Side-chain replacements in a nanobody designed against a bacterial epimerase

Target, a putative N-acetylmannosamine-6-phosphate 2-epimerase from Bacillota: MKIEELKKGLVVSCQATSEEPMRDSSIMGRFAYAAQMGGAVGVRVNGIADILACKQMVKIPVIGIVKHVYPGYWSYITPTLRDVENVYMTGAEIIAIDATKLPKPEGKTTEELLTAVRKEFPDVLLMGDVSTLEEGLAAVELGCDLVSTTLAGYTEYTKNHEDNRIIELQAPDIQLVRELVEQVKIPVVAEGRYWDDTLAAEAFKAGAHNVVIGAGITRPQIITKKIVDNIQAYL

Starting nanobody: QLQLVESGGGLVQAGGSLRLSCTASGSTIQMGWFRQGPGKEREFVAVIVTSSGTTYYVDSVKGRFTISRDNAKNTLYLQMNSLKSEDTAVYYCAALYEVSDAGTSYWGKGTRVTVSS

Predicted starting complex, target first:
């Protein structure tokens, strides 16, 4: 349940949105159990019911988020103090928060949010999900215990507008991992579009503390599509 | 790949009107307009929540701008009335989509609105 338990390991993201065939808390718990059996050192889980289901199935650390969309706000990974409180009450060992410069609900800045969270929960382990080096440096100053590249390529100002593939299949931003590792003193997590052992190895070579893989493990419909599309190259 | 295509920008005299439109593909959670004036950061203008039709506006445009959506055409509109020189900006359409490992939004390339005195 400690940050050190994640070191040099694989974290598996166990998430499904409302339109995905695996959308069910008991299925997320089974994905987490399978990940643990396979040697994962932690799981990342969205939503109170899913977090509780996963915690019942595994002993490895759970990184909790809640994806909560507020009208007019594009920041939605645990974007309010109330959302942090809700994840905290599940017993998730680490809480991830959108630490980008994007405005937070109720007109809050990221600084105002992170300051309030640390004040209310002085001992909580916080992961700052960022998209840029500048955001990562700010997240460290504001009291995050880990910084993660989760939103690189997903924010409008970091998107690769020349890549026409679906975003999940685009290349991860390994350079951001390297830049963060060079400039921050806290663990750097490689997350976002890491698909396999080859990309994970590159992230470890860049100095990542741990790597998170989601769609490449827990989204069978996307895994299937990738194989089908790649088969076309041999026809 | 999801695409947002804006149209309707142009040059208009102060006090005039313009209507911006933006066509999106796929199912959105919310759609909105942002703008970036000369030397300024991009700012929120208006949003509409897809399921409920609930709208929100920045104070500086309230009463002058109206956001609306044609569900059948999946098209977002911004009716801009009583335009002022400070409304001069590039206007961007944005949409938030539910589906993503990390979640995502998509933004158009923008349409320029110039309000002359």

The site consists mostly of target loops, including the stretches from Lys67 to Tyr76 and from Tyr154 to Lys159, along with Arg219 and the helical residues Ile167 and Glu168. Numbering runs sequentially along each chain and follows no antibody scheme. Every structure and binding outcome here is computed, and nothing was measured. Each round modifies the best design so far, called the baseline.

1. With L96Q, the binder is predicted to hold the target more tightly. Like leucine, glutamine lies against target Trp74 and Tyr76, but its amide also hydrogen-bonds to the Trp74 backbone, a likely source of the gain. Binder Gln30 adds a bond to the target Tyr70 backbone, and binder Glu98 a salt bridge to target Lys67. L96Q enters the baseline.

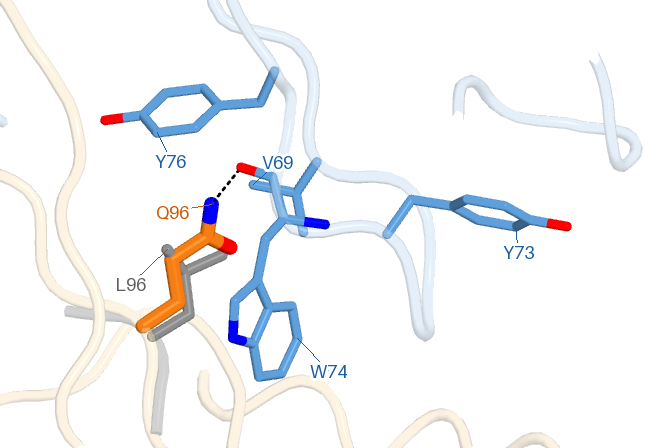
L96Q near target Trp74 and Tyr76, with the old side chain gray, the new one orange and target residues blue. These views use one predicted model apiece and draw its polar contacts as dashes; the description keeps to bonds found in a majority of the models.

2. In silico, S100G should leave affinity about the same. Serine touches target Tyr154 and Glu168 and makes backbone hydrogen bonds with Glu168 and Arg219. Glycine bonds through its backbone to target Lys67 and Arg219, apparently an even trade. The baseline keeps serine.

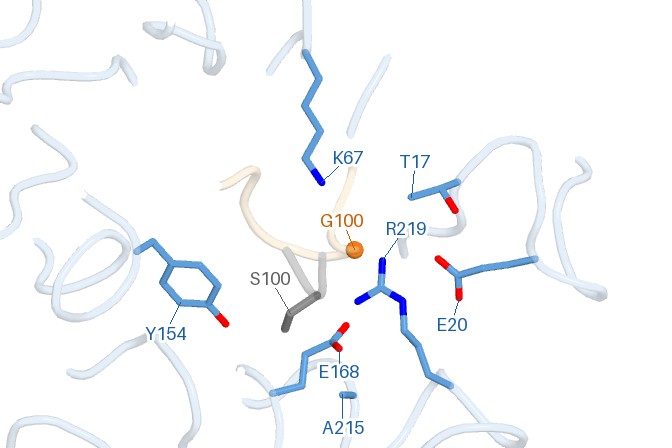
S100G with target Lys67, Tyr154, Glu168 and Arg219.

3. The A102M replacement severely compromises predicted affinity and is dropped. Alanine's methyl group rests on target Tyr154, whereas the methionine variant cannot be placed reliably on the target. The longer side chain probably lacks room.

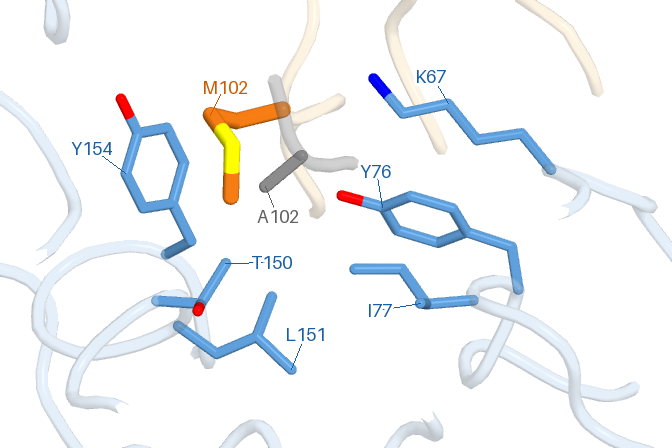
A102M with target Tyr76, Leu151 and Tyr154.

4. Variant Q30I gives a large loss of predicted affinity. Glutamine hydrogen-bonds to the backbone of target Tyr70, Gly72 and Tyr73 while touching Trp74. Isoleucine's side chain cannot make such bonds, which may be why no dependable binding arrangement emerges. Glutamine stays.

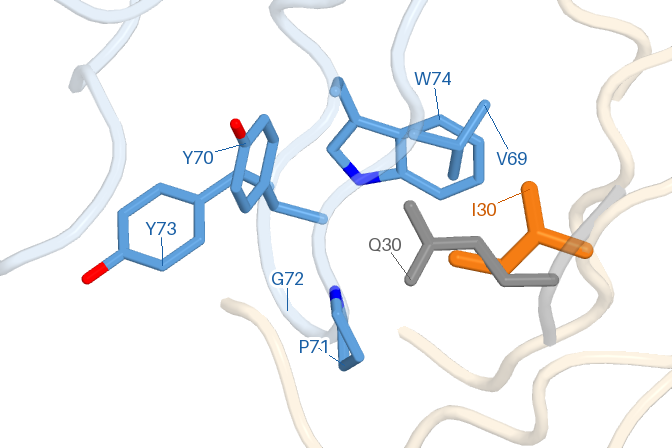
Q30I beside the target loop from Val69 to Trp74.

5. When A102L and S105Y are introduced into the baseline, predicted binding declines sharply. Beforehand, alanine meets target Tyr154, while serine touches target Trp74 and makes a backbone hydrogen bond with Lys159. The new complex is too uncertain to interpret. Crowding at binder position 102 would agree with round 3, but this round cannot separate the replacements. Neither is kept.

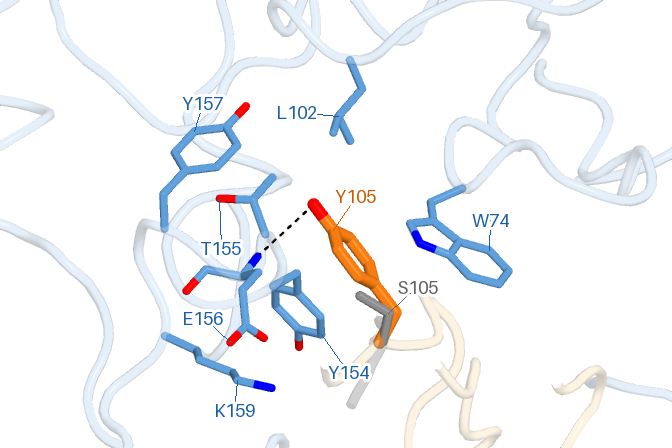
S105Y with target Trp74, Glu156 and Lys159.

6. With V49M and G103A, the modelled binder appears to bind far more tightly. Methionine, like valine, sits against target Pro71. Glycine only grazes target Tyr76, whereas alanine settles against it and makes a backbone hydrogen bond. The added methyl may fill a gap and steady the binder loop, although credit belongs to the pair. Both enter the baseline, even though binder Ile29 loses contact with target Tyr76 and binder Glu98 loses its salt bridge.

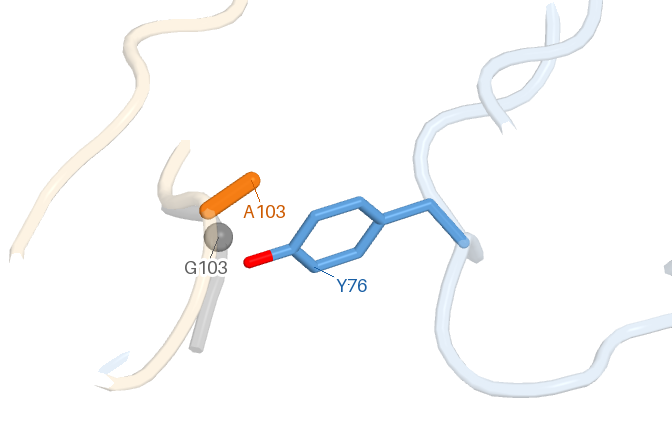
G103A beside target Tyr76.

7. In silico, Q30T should lower affinity greatly. Glutamine's bonds to the backbone of target Tyr70, Gly72 and Tyr73 give way to a complex with no trustworthy geometry. Threonine is polar but probably too short to span that loop, and it is discarded.

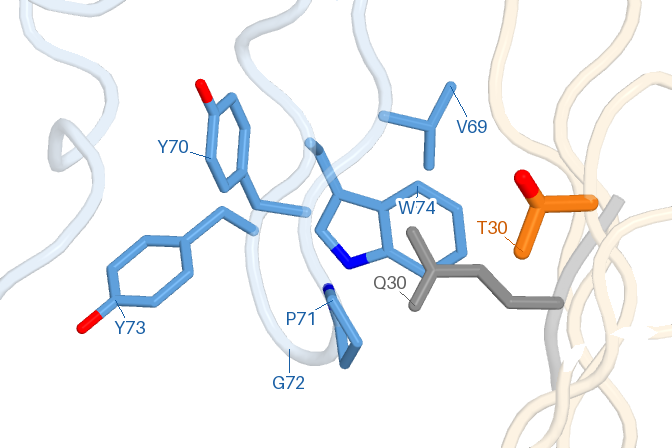
Q30T with target Tyr70, Gly72, Tyr73 and Trp74.

8. The T104I replacement compromises predicted affinity. Threonine hydrogen-bonds to target Lys159 and the Tyr154 backbone, and touches Tyr154 and Ile167. Isoleucine leans on target Lys159 and Ile167 but makes neither bond, suggesting that nonpolar contact cannot substitute for the hydroxyl. Threonine stays.

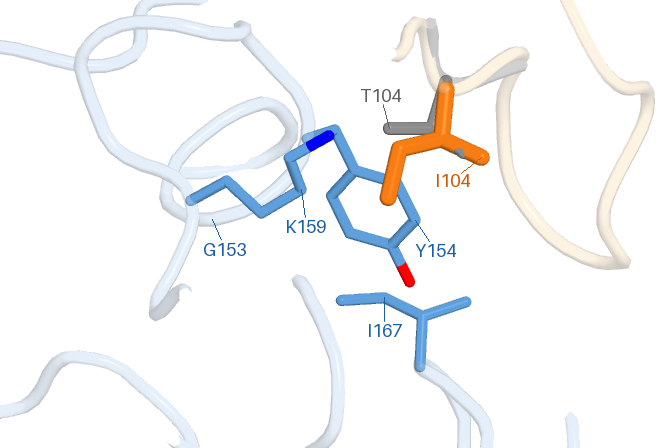
T104I with target Tyr154, Lys159 and Ile167.

9. Variant S100G, now on the baseline carrying V49M and G103A, gives a gain in predicted affinity. Serine here bonds to target Lys67, Glu168 and Arg219, while glycine only brushes Thr17, Glu168 and Arg219. Binder Asp101 switches its salt bridge from target Arg219 to Lys67. Lost contacts do not explain a gain, but glycine may let the loop relax. It is kept, and the contrast with round 2 shows that a replacement's effect can depend on its background.

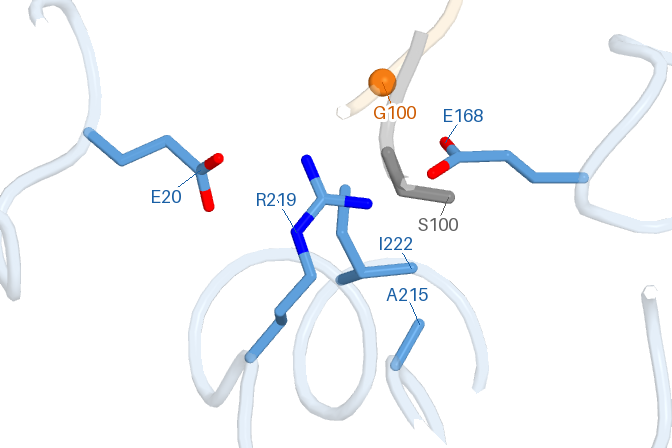
S100G with target Glu20, Glu168 and Arg219.

10. When A102V is introduced, predicted binding declines steeply. Valine still touches target Tyr154, as alanine does, while binder Asp101 loses its salt bridge to target Lys67. Even this modest extra bulk may displace the binder loop. Alanine stays.

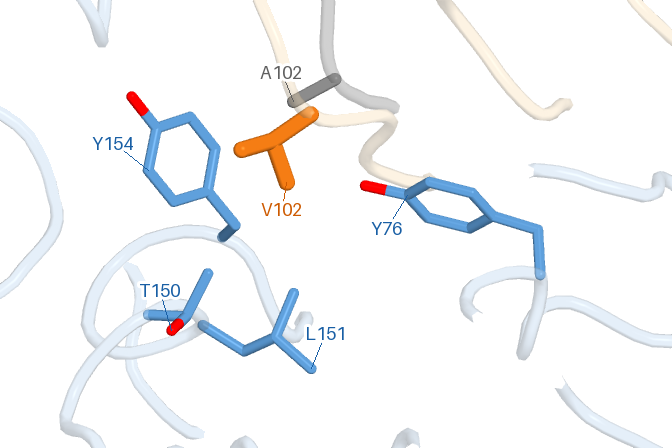
A102V with target Tyr76, Thr150, Leu151 and Tyr154.

11. With Y56R and S105R, the binder is expected to bind far less tightly. Binder position 56 trades its packing against target Pro71 for a bond to that residue's backbone and contact with Tyr73. Binder Arg105 still meets target Trp74 but lacks serine's backbone bond to Lys159. Binder Gln30, Gln96 and Asp101 also lose polar contacts, suggesting a broad disturbance that cannot be assigned to either arginine alone. Both are dropped.

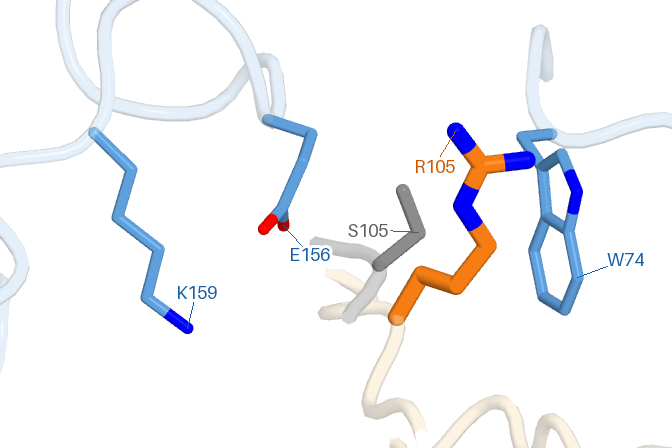
S105R with target Trp74, Glu156 and Lys159.

12. In silico, V99D with A102T should lower affinity greatly. Valine only skims target Tyr154, Ile167 and Glu168, alanine rests on Tyr154, and the variant has no reliable placement. Aspartate might be repelled by target Glu168, and threonine may be too bulky, but the effects are not separated. The baseline stands.

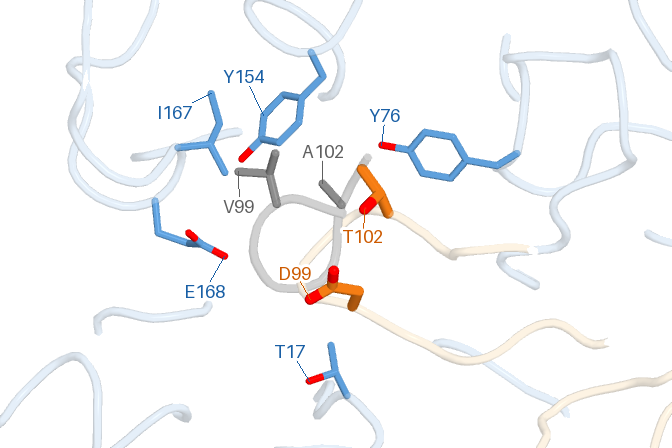
V99D and A102T with target Tyr76, Tyr154, Ile167 and Glu168.

13. The T104S replacement severely compromises predicted affinity and is not kept. Serine retains the hydrogen bond to target Lys159, but loses the bond to the Tyr154 backbone and the packing against Lys159 and Ile167. Taken with round 8, this suggests that threonine's methyl and hydroxyl both matter.

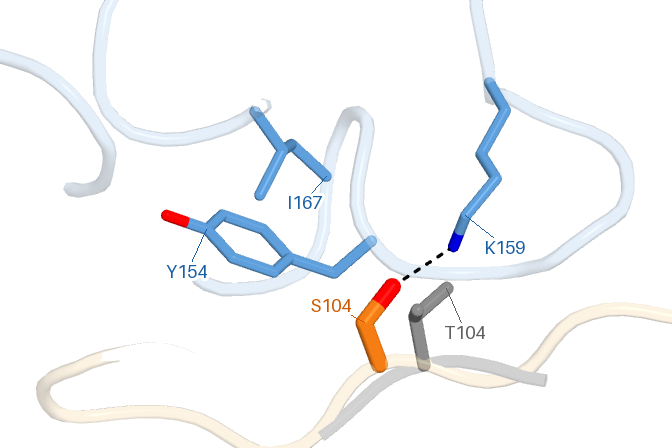
T104S with target Tyr154, Lys159 and Ile167.

14. Variant S105Y roughly matches the baseline in predicted affinity. Tyrosine keeps serine's contacts with target Trp74 and Lys159, reaches target Leu102, Thr155 and Glu156, and bonds to the Glu156 backbone. Binder Asp101 loses its salt bridge, perhaps offsetting these additions. Serine stays, and the result points to A102L as the likely problem in round 5.

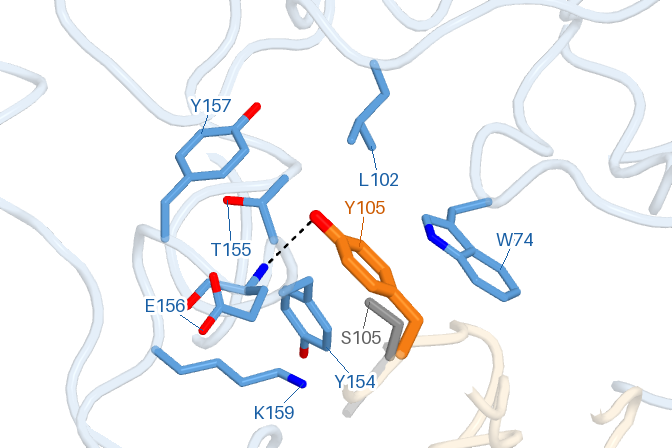
S105Y with target Trp74, Leu102, Thr155, Glu156 and Lys159.

15. When G100N is introduced, computed binding declines sharply. Asparagine hydrogen-bonds to target Glu168 and presses against Glu168 and Arg219, which glycine scarcely reaches. These added contacts do not explain the loss, though a side chain here may strain the loop in this background. Glycine stays.

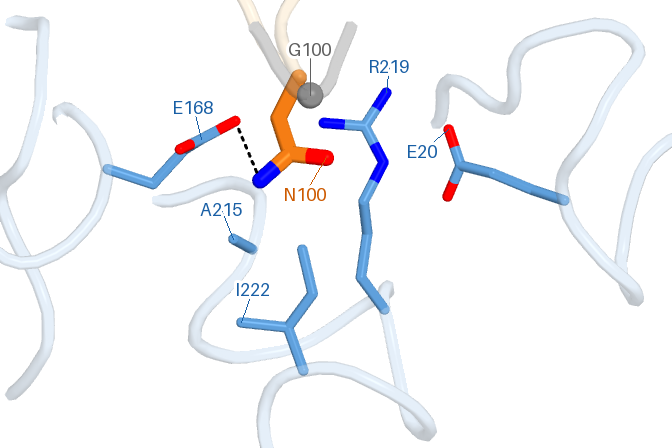
G100N with target Glu20, Glu168 and Arg219.

16. With M49V and D101Q, the modelled binder appears to bind far less tightly. Binder position 49 touches target Pro71 either way. Glutamine gives up aspartate's salt bridge and backbone bond with target Lys67 for a bond to the Thr150 backbone, and binder Ala103 loses its bond to target Tyr76. Those losses may matter, but neither replacement is tested alone, and neither is kept.

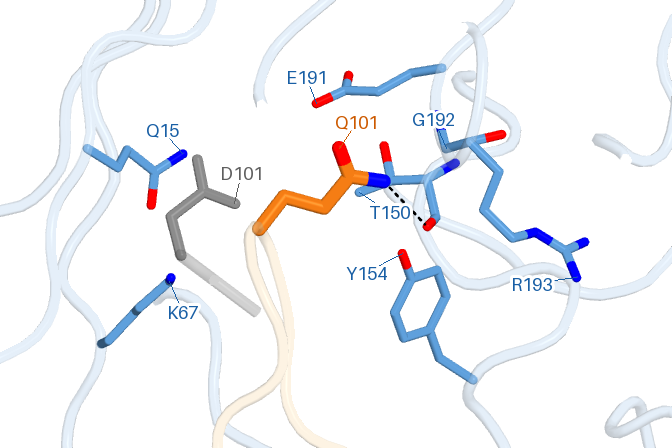
D101Q, with the old binder laid onto the new pose, near target Gln15, Lys67 and Thr150.

17. In silico, D101Y should leave affinity about unchanged. Tyrosine gives up the salt bridge to target Lys67 but keeps the backbone bond and removes a negative charge near Glu168. It also touches target Gln15, Gly214 and Arg219, and hydrogen-bonds to Thr218 and the Gln15 backbone. The changes seem to balance, and aspartate stays.

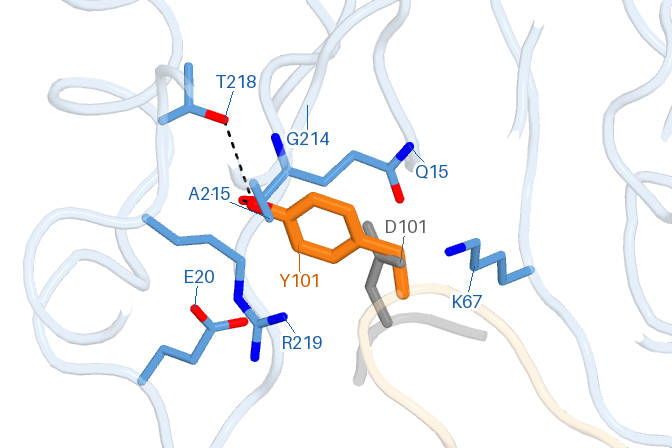
D101Y with target Gln15, Lys67, Thr218 and Arg219.

The best design carries V49M, L96Q, S100G and G103A. Its interface is modelled with confidence, and its predicted binding ranks far above that of the start.

Best design: QLQLVESGGGLVQAGGSLRLSCTASGSTIQMGWFRQGPGKEREFVAVIMTSSGTTYYVDSVKGRFTISRDNAKNTLYLQMNSLKSEDTAVYYCAAQYEVGDAATSYWGKGTRVTVSS

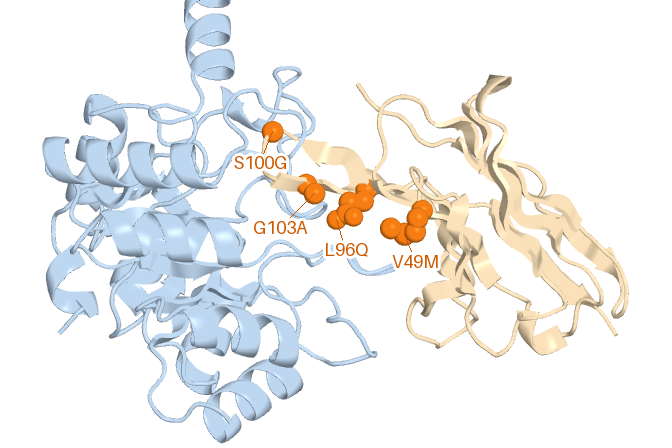
The whole final complex, with the target pale blue, the binder pale orange and side chains that differ from the start as orange spheres.

The predictions favor a binder that hydrogen-bonds to the target backbone from Tyr70 to Trp74, using glutamines at binder positions 30 and 96. Nonpolar and aromatic side chains surround these bonds: binder Val47, Met49 and Tyr56 cover target Pro71, while binder Phe34, Ala94 and Trp107 meet target Trp74.

Along the binder's third variable loop, the predictions favor compact residues. These are alanine at 102 against target Tyr154, alanine at 103 against target Tyr76 (tested only together with V49M), glycine at 100 once that pair is present, and threonine at 104 bonding to target Tyr154 and Lys159. Binder positions 101 and 105 each tolerate tyrosine, which preserves their backbone bonds to target Lys67 and Lys159, respectively.

The predictions disfavor enlarging binder Ala102, removing the amide of binder Gln30, sacrificing either the hydroxyl or the methyl of binder Thr104, placing asparagine at 100, and pairing arginines at 56 and 105. Extra contacts alone do not ensure tighter predicted binding.